Designing a nanobody against a bacterial DUF3144 protein

Our target is a bacterial protein containing a DUF3144 domain, and the sequence we use may be just one domain of it.

The target: MSKNIDMDTLYKTADKFIDLANILAQEDKSGTVGSAFRFAAARYSAFELSLSNRDLAKEKEELKEELLKDYALMLDENLDVYIRHLREKAQQEKSQSKLKVFS

The site is mostly helical, with a short loop near the N-terminus, and mixes acidic side chains with methionines and tyrosines. Our binder is a nanobody of 122 residues.

The starting design: QVQLQESGGGLVQAGGSLRLSCAAAGRTSSILSMGWFRQAPGKEREFVGTMFSSRKRKYYADSVKGRFIISRDNAKNTVYLQMNSLKPEDTAVYYCAAFVINIGNGTYEVYWGQGTQVTVSS

A model of the two together, with the target as the first chain:
Amino acid sequence: MSKNIDMDTLYKTADKFIDLANILAQEDKSGTVGSAFRFAAARYSAFELSLSNRDLAKEKEELKEELLKDYALMLDENLDVYIRHLREKAQQEKSQSKLKVFS
Amino acid sequence: QVQLQESGGGLVQAGGSLRLSCAAAGRTSSILSMGWFRQAPGKEREFVGTMFSSRKRKYYADSVKGRFIISRDNAKNTVYLQMNSLKPEDTAVYYCAAFVINIGNGTYEVYWGQGTQVTVSS
Repeated sequence: MSKNIDMDTLYKTADKFIDLANILAQEDKSGTVGSAFRFAAARYSAFELSLSNRDLAKEKEELKEELLKDYALMLDENLDVYIRHLREKAQQEKSQSKLKVFS
Repeated sequence: QVQLQESGGGLVQAGGSLRLSCAAAGRTSSILSMGWFRQAPGKEREFVGTMFSSRKRKYYADSVKGRFIISRDNAKNTVYLQMNSLKPEDTAVYYCAAFVINIGNGTYEVYWGQGTQVTVSS
């Protein structure tokens, strides 16, 4: 079994889910779309594991911990991008305010 | 809106080493990860490895794991690929890629360098 995830393919495939979520979020601003996305990921993960040769009853906690650790790492990396973006945006706004003060 | 410039390719004997560089310019703050792909003649482009910008997490294809090392110069927005114990099957054009998040909608874009040839002679 290959562990060679093609990152370009992974990101392109993830974008298909994100595109759908963005479409649905245009029509529903309640936060339900984000919650449903996370719920679907949990359901699909369980489904995929059910197709494996793993003993889910005995391995449940180990499998759960592996998935949660991986998700946390992915979330950290994506949050860091947005943190950098917001920092850069705040700096640009500070510089623009300085220019407006100079006449 | 990211520009990538690769360097460091060339001809090397089997067992030798090369280091590739990829400098990123432009809107680099939105880069999630940078990585390397390669394409040998008559084959599909294949993933080599990637490094995430802020956490230094690295992933490698099994075919290069243990032989290739991705590193980063934080000050220069430059990622490197140190290629050791090179084999003739490593012969390919090596492409740098930057994976950039679209801040407004959470999707991403990929930007590619022009490629640099690596040739490993037996």

Every structure and binding outcome we discuss is computed; none is measured. Numbering runs sequentially along each chain, with no antibody scheme. In each trial a script mutates the binder, and we compare the result with the best design so far, which we call the reference.

Trial 1. We begin with S29D/S54R, and predicted affinity is about unchanged. In CDR1, Asp29 keeps the backbone hydrogen bond to the target's Arg84, but where serine bonded to the target's Glu88, like charges now meet. In CDR2, position 54 trades contact with the target's Asp80 for a backbone hydrogen bond to Glu77. Gains and losses may cancel, and the starting design remains the reference.

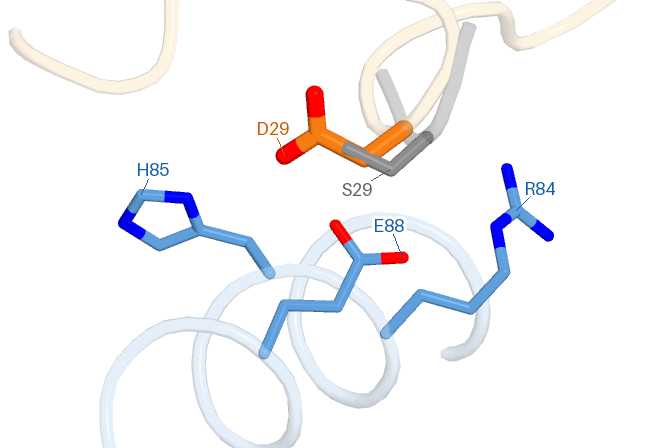
S29D beside the target's Arg84, His85 and Glu88, with the old side chain gray, the new one orange and target residues blue. Each close-up shows one of several predicted models, with close polar atoms joined by dashes; the discussion ignores those that don't recur across predictions.

Trial 2. R55Y, in CDR2, leaves predicted affinity much where it was. Arginine lay against the target's Glu77, whereas tyrosine finds no lasting partner. The binder's Ile101 meanwhile reaches the target's Asn78. The arginine contact seems dispensable, but we have no gain to keep.

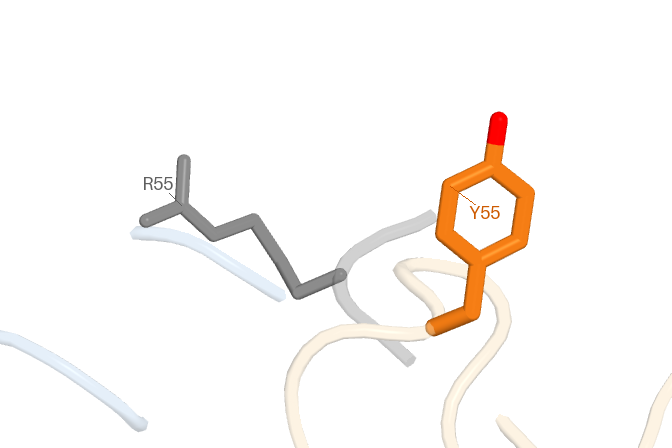
R55Y, with the old binder laid onto the new pose and no target residue near enough to draw.

Trial 3. With F99W, in CDR3, the complex is predicted to be about as stable as before. Tryptophan covers the same target residues as phenylalanine: Met7, Asp8 and Tyr11. Elsewhere the binder's Ser54 gains a hydrogen bond to Glu77. The larger ring apparently fits without adding much, so Phe99 stays.

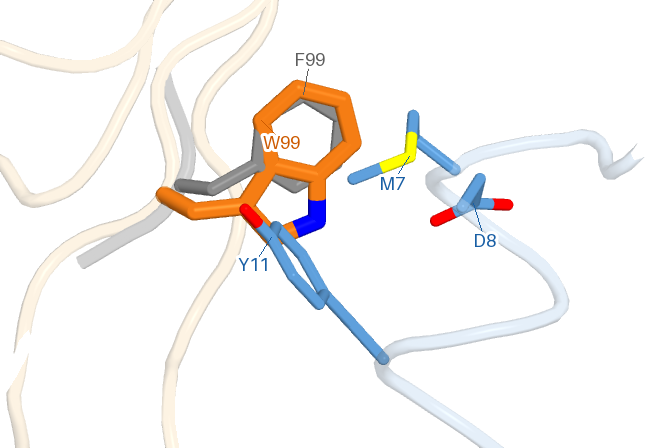
F99W with the target's Met7, Asp8 and Tyr11.

Trial 4. L32K is predicted to destabilize the complex. This CDR1 leucine nestles among the target's Tyr11, Glu77, Asn78 and Val81. Lysine keeps Val81 and hydrogen-bonds to Asn78, but lets go of the others, and the binder's Ser33 loses its bond to Tyr11. A new polar bond is probably poor payment for lost nonpolar packing. We keep leucine.

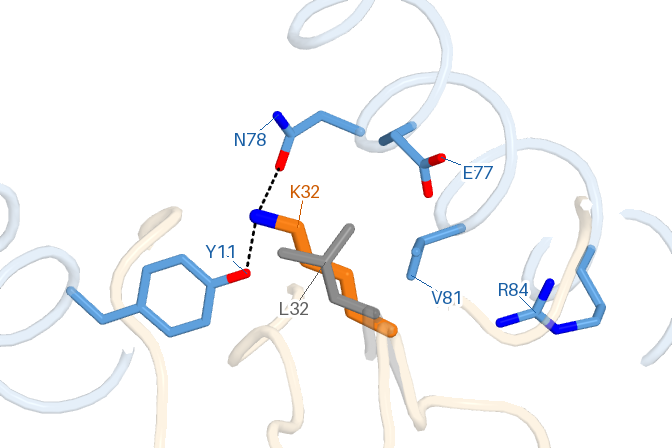
L32K among the target's Tyr11, Glu77, Asn78, Val81 and Arg84.

Trial 5. For I103P, predicted affinity holds roughly steady. Like isoleucine, proline at this CDR3 position rests against the target's Tyr82 and His85 and makes a backbone hydrogen bond to Tyr82. Either nonpolar shape seems to serve, and the reference stands.

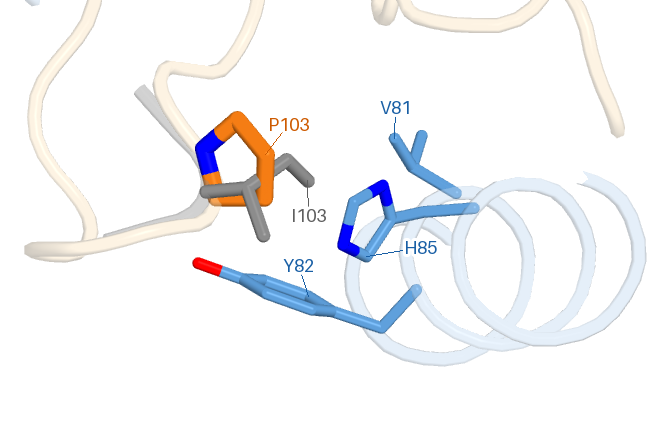
I103P near the target's Val81, Tyr82 and His85.

Trial 6. The CDR3 pair I103V/V110I makes no clear difference to predicted affinity. Val103 still meets the target's Tyr82 and His85, though without the backbone hydrogen bond. Ile110 settles against the target's Asp8, which valine only grazed. These small shifts may offset each other, and neither mutation is retained.

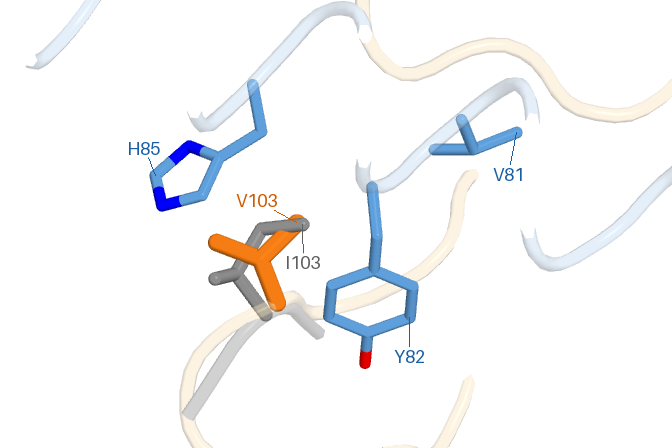
I103V with the target's Val81, Tyr82 and His85.

Trial 7. Next comes R57L/G106S, and predicted affinity increases. In CDR2, Arg57 formed a salt bridge with the target's Asp70 and lay along Leu73 and Glu77. Leucine gives up the bridge and sits against Leu73 and Met74, a natural match for a nonpolar side chain. In CDR3, Ser106 only skims the target, as glycine did. Elsewhere, the binder's Ser54 bonds to Glu77 and its Tyr108 reaches Lys12, while its Ile103 loses the bond to Tyr82 and its Thr107 leaves Ile18. Leucine's packing is a plausible explanation, but we cannot divide the credit. Both mutations enter the new reference.

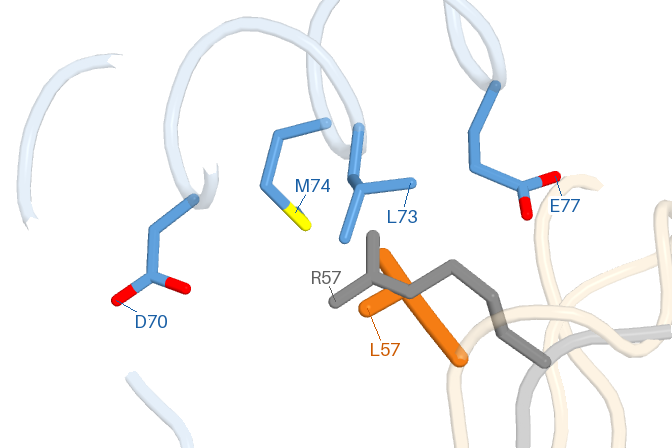
R57L beside the target's Asp70, Leu73, Met74 and Glu77.

Trial 8. Predicted affinity decreases with T50W, in CDR2. Threonine touches the target's Met7, and tryptophan extends to Tyr11 as well, but the binder's Leu57 loses hold of Met74. The bulky ring may be pushing the neighboring surfaces apart. Thr50 stays.

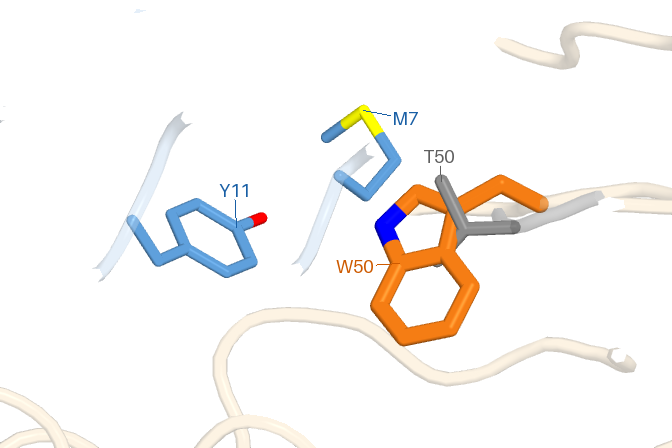
T50W with the target's Met7 and Tyr11.

Trial 9. L57F/N105D is predicted to destabilize the complex severely. Phe57 keeps the target's Met74 but loses Leu73. In CDR3, Asp105 preserves asparagine's backbone hydrogen bond to the target's Asn22. Those contacts hardly explain so large a drop, although extra negative charge may be unwelcome near a helix bearing Asp15 and Asp19. We discard the pair.

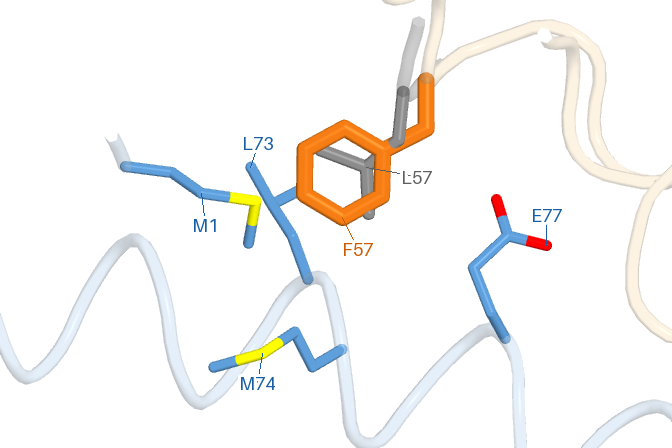
L57F among the target's Met1, Leu73, Met74 and Glu77.

Trial 10. When we make F52L, in CDR2, predicted affinity decreases. Phenylalanine spans the target's Met7, Met74 and Glu77, while leucine reaches only Glu77. The binder's Leu32 also slips away from Val81. Methionines pack well against aromatic rings, and leucine is probably too small to fill this space. We keep Phe52.

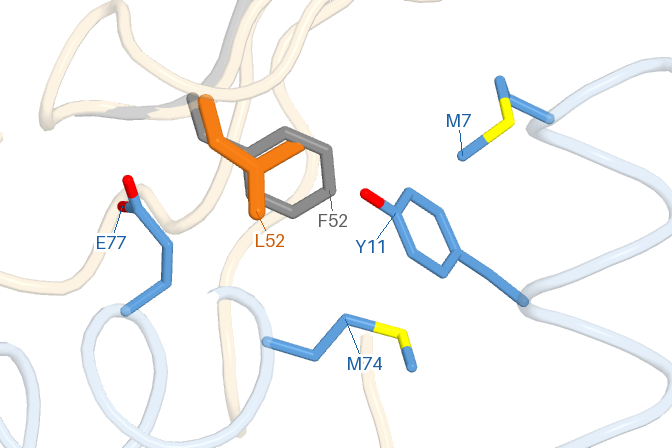
F52L with the target's Met7, Tyr11, Met74 and Glu77.

Trial 11. Y108R, in CDR3, is predicted to stabilize the complex. Tyrosine lay against the target's Tyr11, Lys12 and Asp15, with a hydrogen bond to Asp8 and a backbone bond to Asp15. Arginine stays against Tyr11 and Asp15 and forms a salt bridge with the latter. Some packing is lost elsewhere, as the binder's Leu32, Phe52 and Thr107 leave Tyr11, Met7 and Asp15, respectively. The charge pairing may help, as may replacing a bulky ring. Arg108 joins the reference.

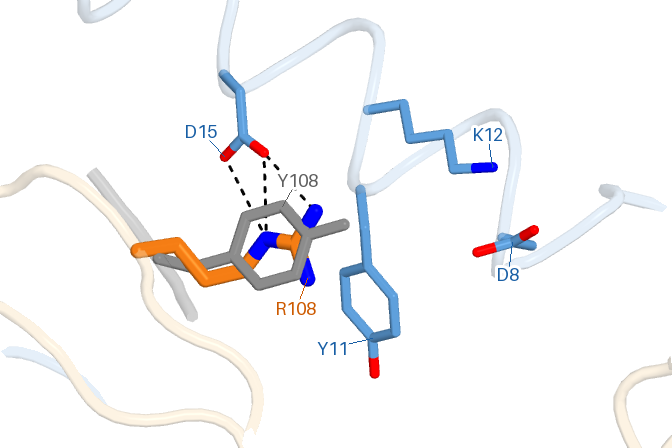
Y108R beside the target's Asp8, Tyr11, Lys12 and Asp15.

Trial 12. After S33Y/R108V, predicted affinity is essentially the same. In CDR1, Ser33 only brushed the target's Tyr11, whereas tyrosine contacts Met7 and hydrogen-bonds to its backbone. Val108 keeps the target's Tyr11 and replaces the salt bridge with a backbone bond to Asp15. The binder's Phe47, Phe52 and Ile101 also gain packing. Either the bridge is dispensable or these gains cover its loss. The reference is unchanged.

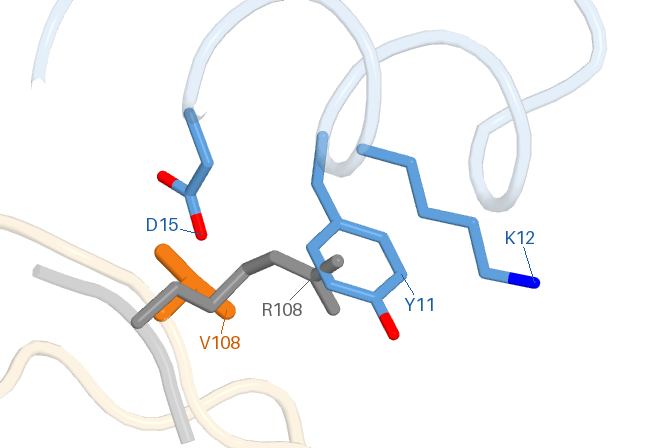
R108V with the target's Tyr11, Lys12 and Asp15.

Trial 13. With T50K/L57M, predicted affinity decreases sharply. Thr50 lay just at the edge of the target's Met7 and Tyr11, and lysine now presses against Tyr11. Met57 keeps leucine's partners, the target's Leu73 and Met74, and adds Glu77. Lost contacts cannot explain this result. Burying a charge at position 50 may be costly, but the mutations are not separated here, and we take neither.

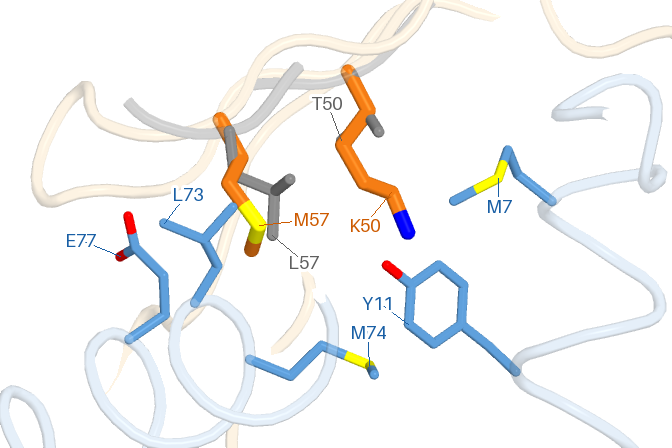
T50K/L57M among the target's Met7, Tyr11, Leu73, Met74 and Glu77.

Trial 14. S53Q/S106M is predicted to destabilize the complex. Both serines were only in glancing contact with the target. Now Gln53, in CDR2, makes a backbone hydrogen bond to the target's Glu77, Met106 leans on its Tyr82, and the binder's Phe52 regains Met7. The contacts do not account for the decline; perhaps longer side chains strain the loops. Both serines stay.

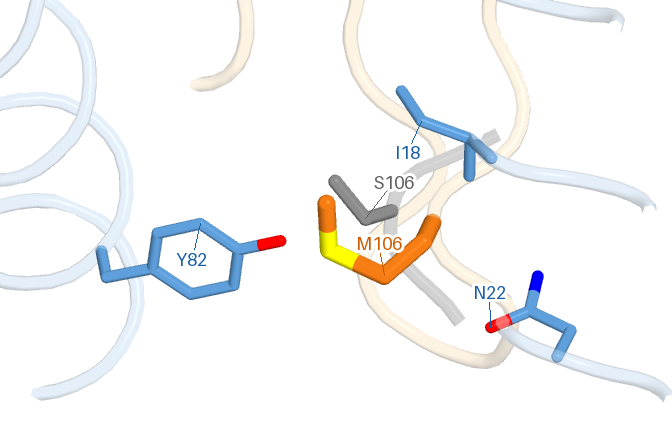
S106M near the target's Ile18, Asn22 and Tyr82.

Trial 15. For the CDR2 pair L57M/Y59R, predicted affinity decreases. The partners are unchanged: the target's Leu73 and Met74 for position 57, and its Met7 for position 59. Arginine may be a poorer cover for Met7 than an aromatic ring, or flexible methionine may fit less snugly than leucine. We cannot tell which, and the reference stands.

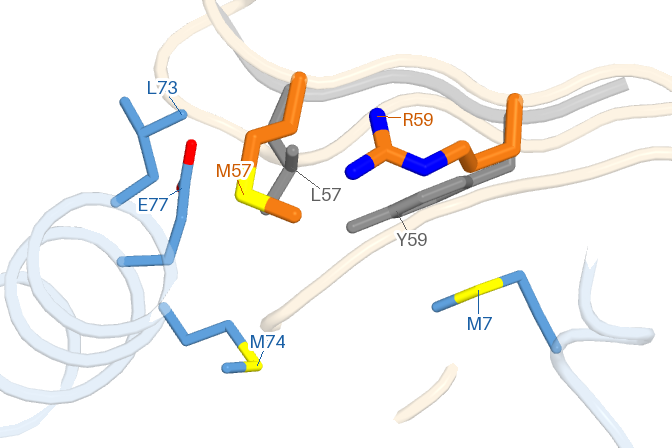
L57M/Y59R with the target's Met7, Leu73, Met74 and Glu77.

Trial 16. L57F, this time alone, is predicted to destabilize the complex. The ring touches the target's Leu73 and Glu77 but misses Met74. In neither trial does phenylalanine hold Leu73 and Met74 together, so shape seems to matter, and we keep leucine. The larger drop in trial 9 hints that N105D carried its own cost, though the reference was different then.

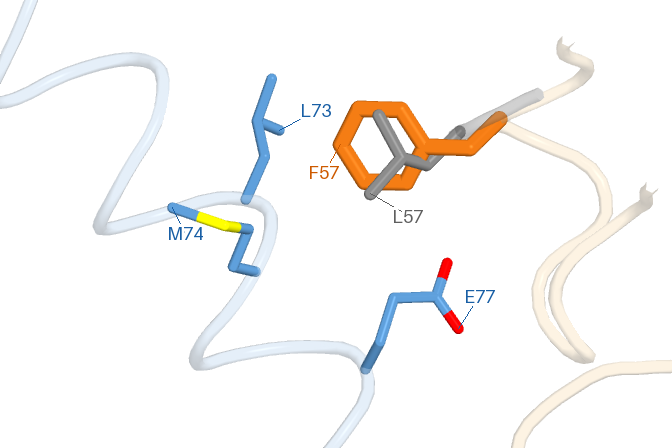
L57F beside the target's Leu73, Met74 and Glu77.

Trial 17. F52S/I103V brings a large decrease in predicted affinity. Ser52 stays in contact with the target's Glu77 and adds a hydrogen bond to it, while Val103 again lacks the backbone bond to the target's Tyr82. Elsewhere, the binder's Leu32, Phe47 and Leu57 gain contacts, and its Arg108 loses packing against Asp15. Since Val103 was tolerated in trial 6 and shrinking Phe52 hurt in trial 10, the missing ring is the likelier cause. Neither mutation is kept.

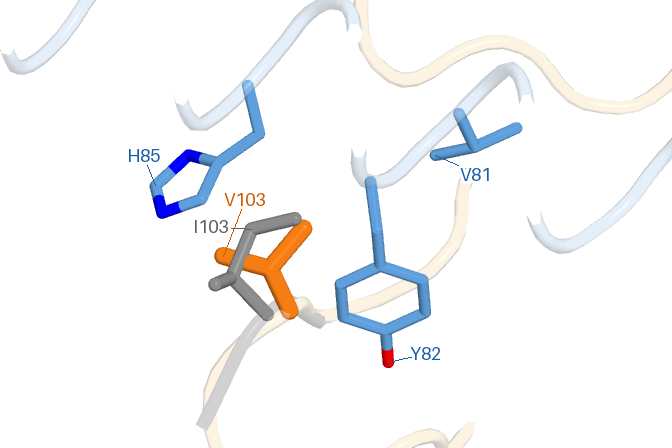
I103V beside the target's Val81, Tyr82 and His85.

Trial 18. With R108I, predicted affinity increases. Isoleucine gives up the salt bridge, keeps the contact with the target's Tyr11 and makes a backbone hydrogen bond to its Asp15. Around it, the binder's Leu32, Phe47 and Phe52 come against the target's Tyr11, Asp6 and Met7, respectively. So a positive charge is not required here. A compact nonpolar side chain may let the surrounding interface close more fully, which also fits valine being tolerated in trial 12. We keep Ile108.

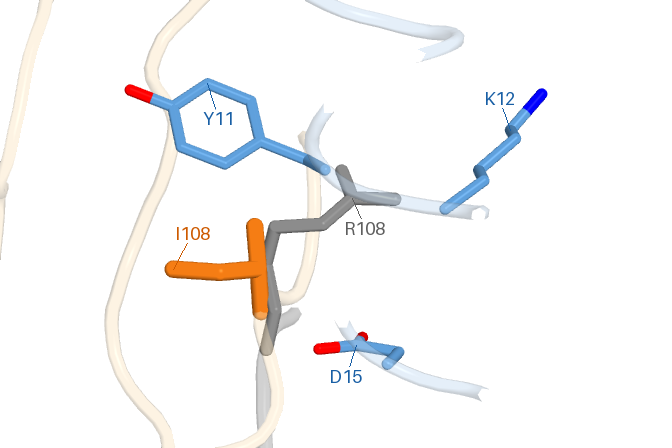
R108I with the target's Tyr11, Lys12 and Asp15.

That gives us the best design of the run, which differs from the start by R57L/G106S/Y108I. Its predicted affinity is far higher than the starting design's, and its interface is modelled with confidence.

The final design: QVQLQESGGGLVQAGGSLRLSCAAAGRTSSILSMGWFRQAPGKEREFVGTMFSSRKLKYYADSVKGRFIISRDNAKNTVYLQMNSLKPEDTAVYYCAAFVINIGNSTIEVYWGQGTQVTVSS

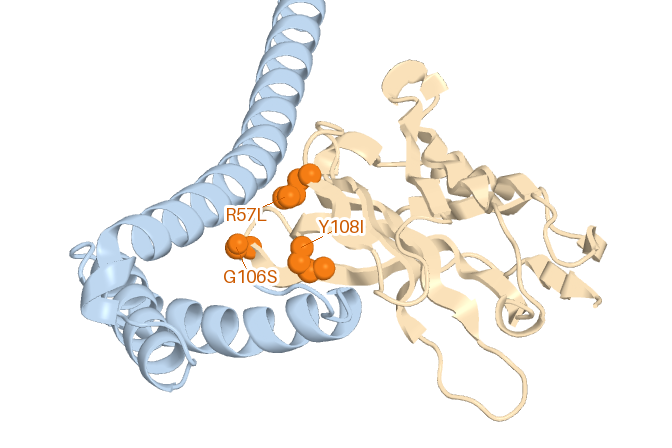
The whole final complex, with the target pale blue, the binder pale orange and the side chains that differ from the start as orange spheres.

So what does this target want from a binder? The predictions favor well-fitted nonpolar packing. On the binder, that means leucine at 32 among the target's Tyr11, Glu77, Asn78 and Val81, phenylalanine at 52 by Met7, leucine at 57 across Leu73 and Met74, and isoleucine at 108 against Tyr11. Position 99 accepts phenylalanine or tryptophan, and position 103 tolerates several small or medium nonpolar residues against the target's Tyr82 and His85. Hydrogen bonds complete the modelled interface, notably from the binder's Ser29 and Ile31 to Arg84, Ser54 to Glu77, Asn105 to Asn22 and Ile108 to Asp15.

The predictions disfavor lysine at binder position 32, tryptophan at 50, a smaller side chain at 52 and phenylalanine at 57. From paired mutations, they more tentatively warn against charges at 50, 59 and 105, methionine at 57 and longer side chains at 53 and 106. Acidic as this site is, the best predicted design gives up salt bridges at both 57 and 108 for nonpolar side chains that fit.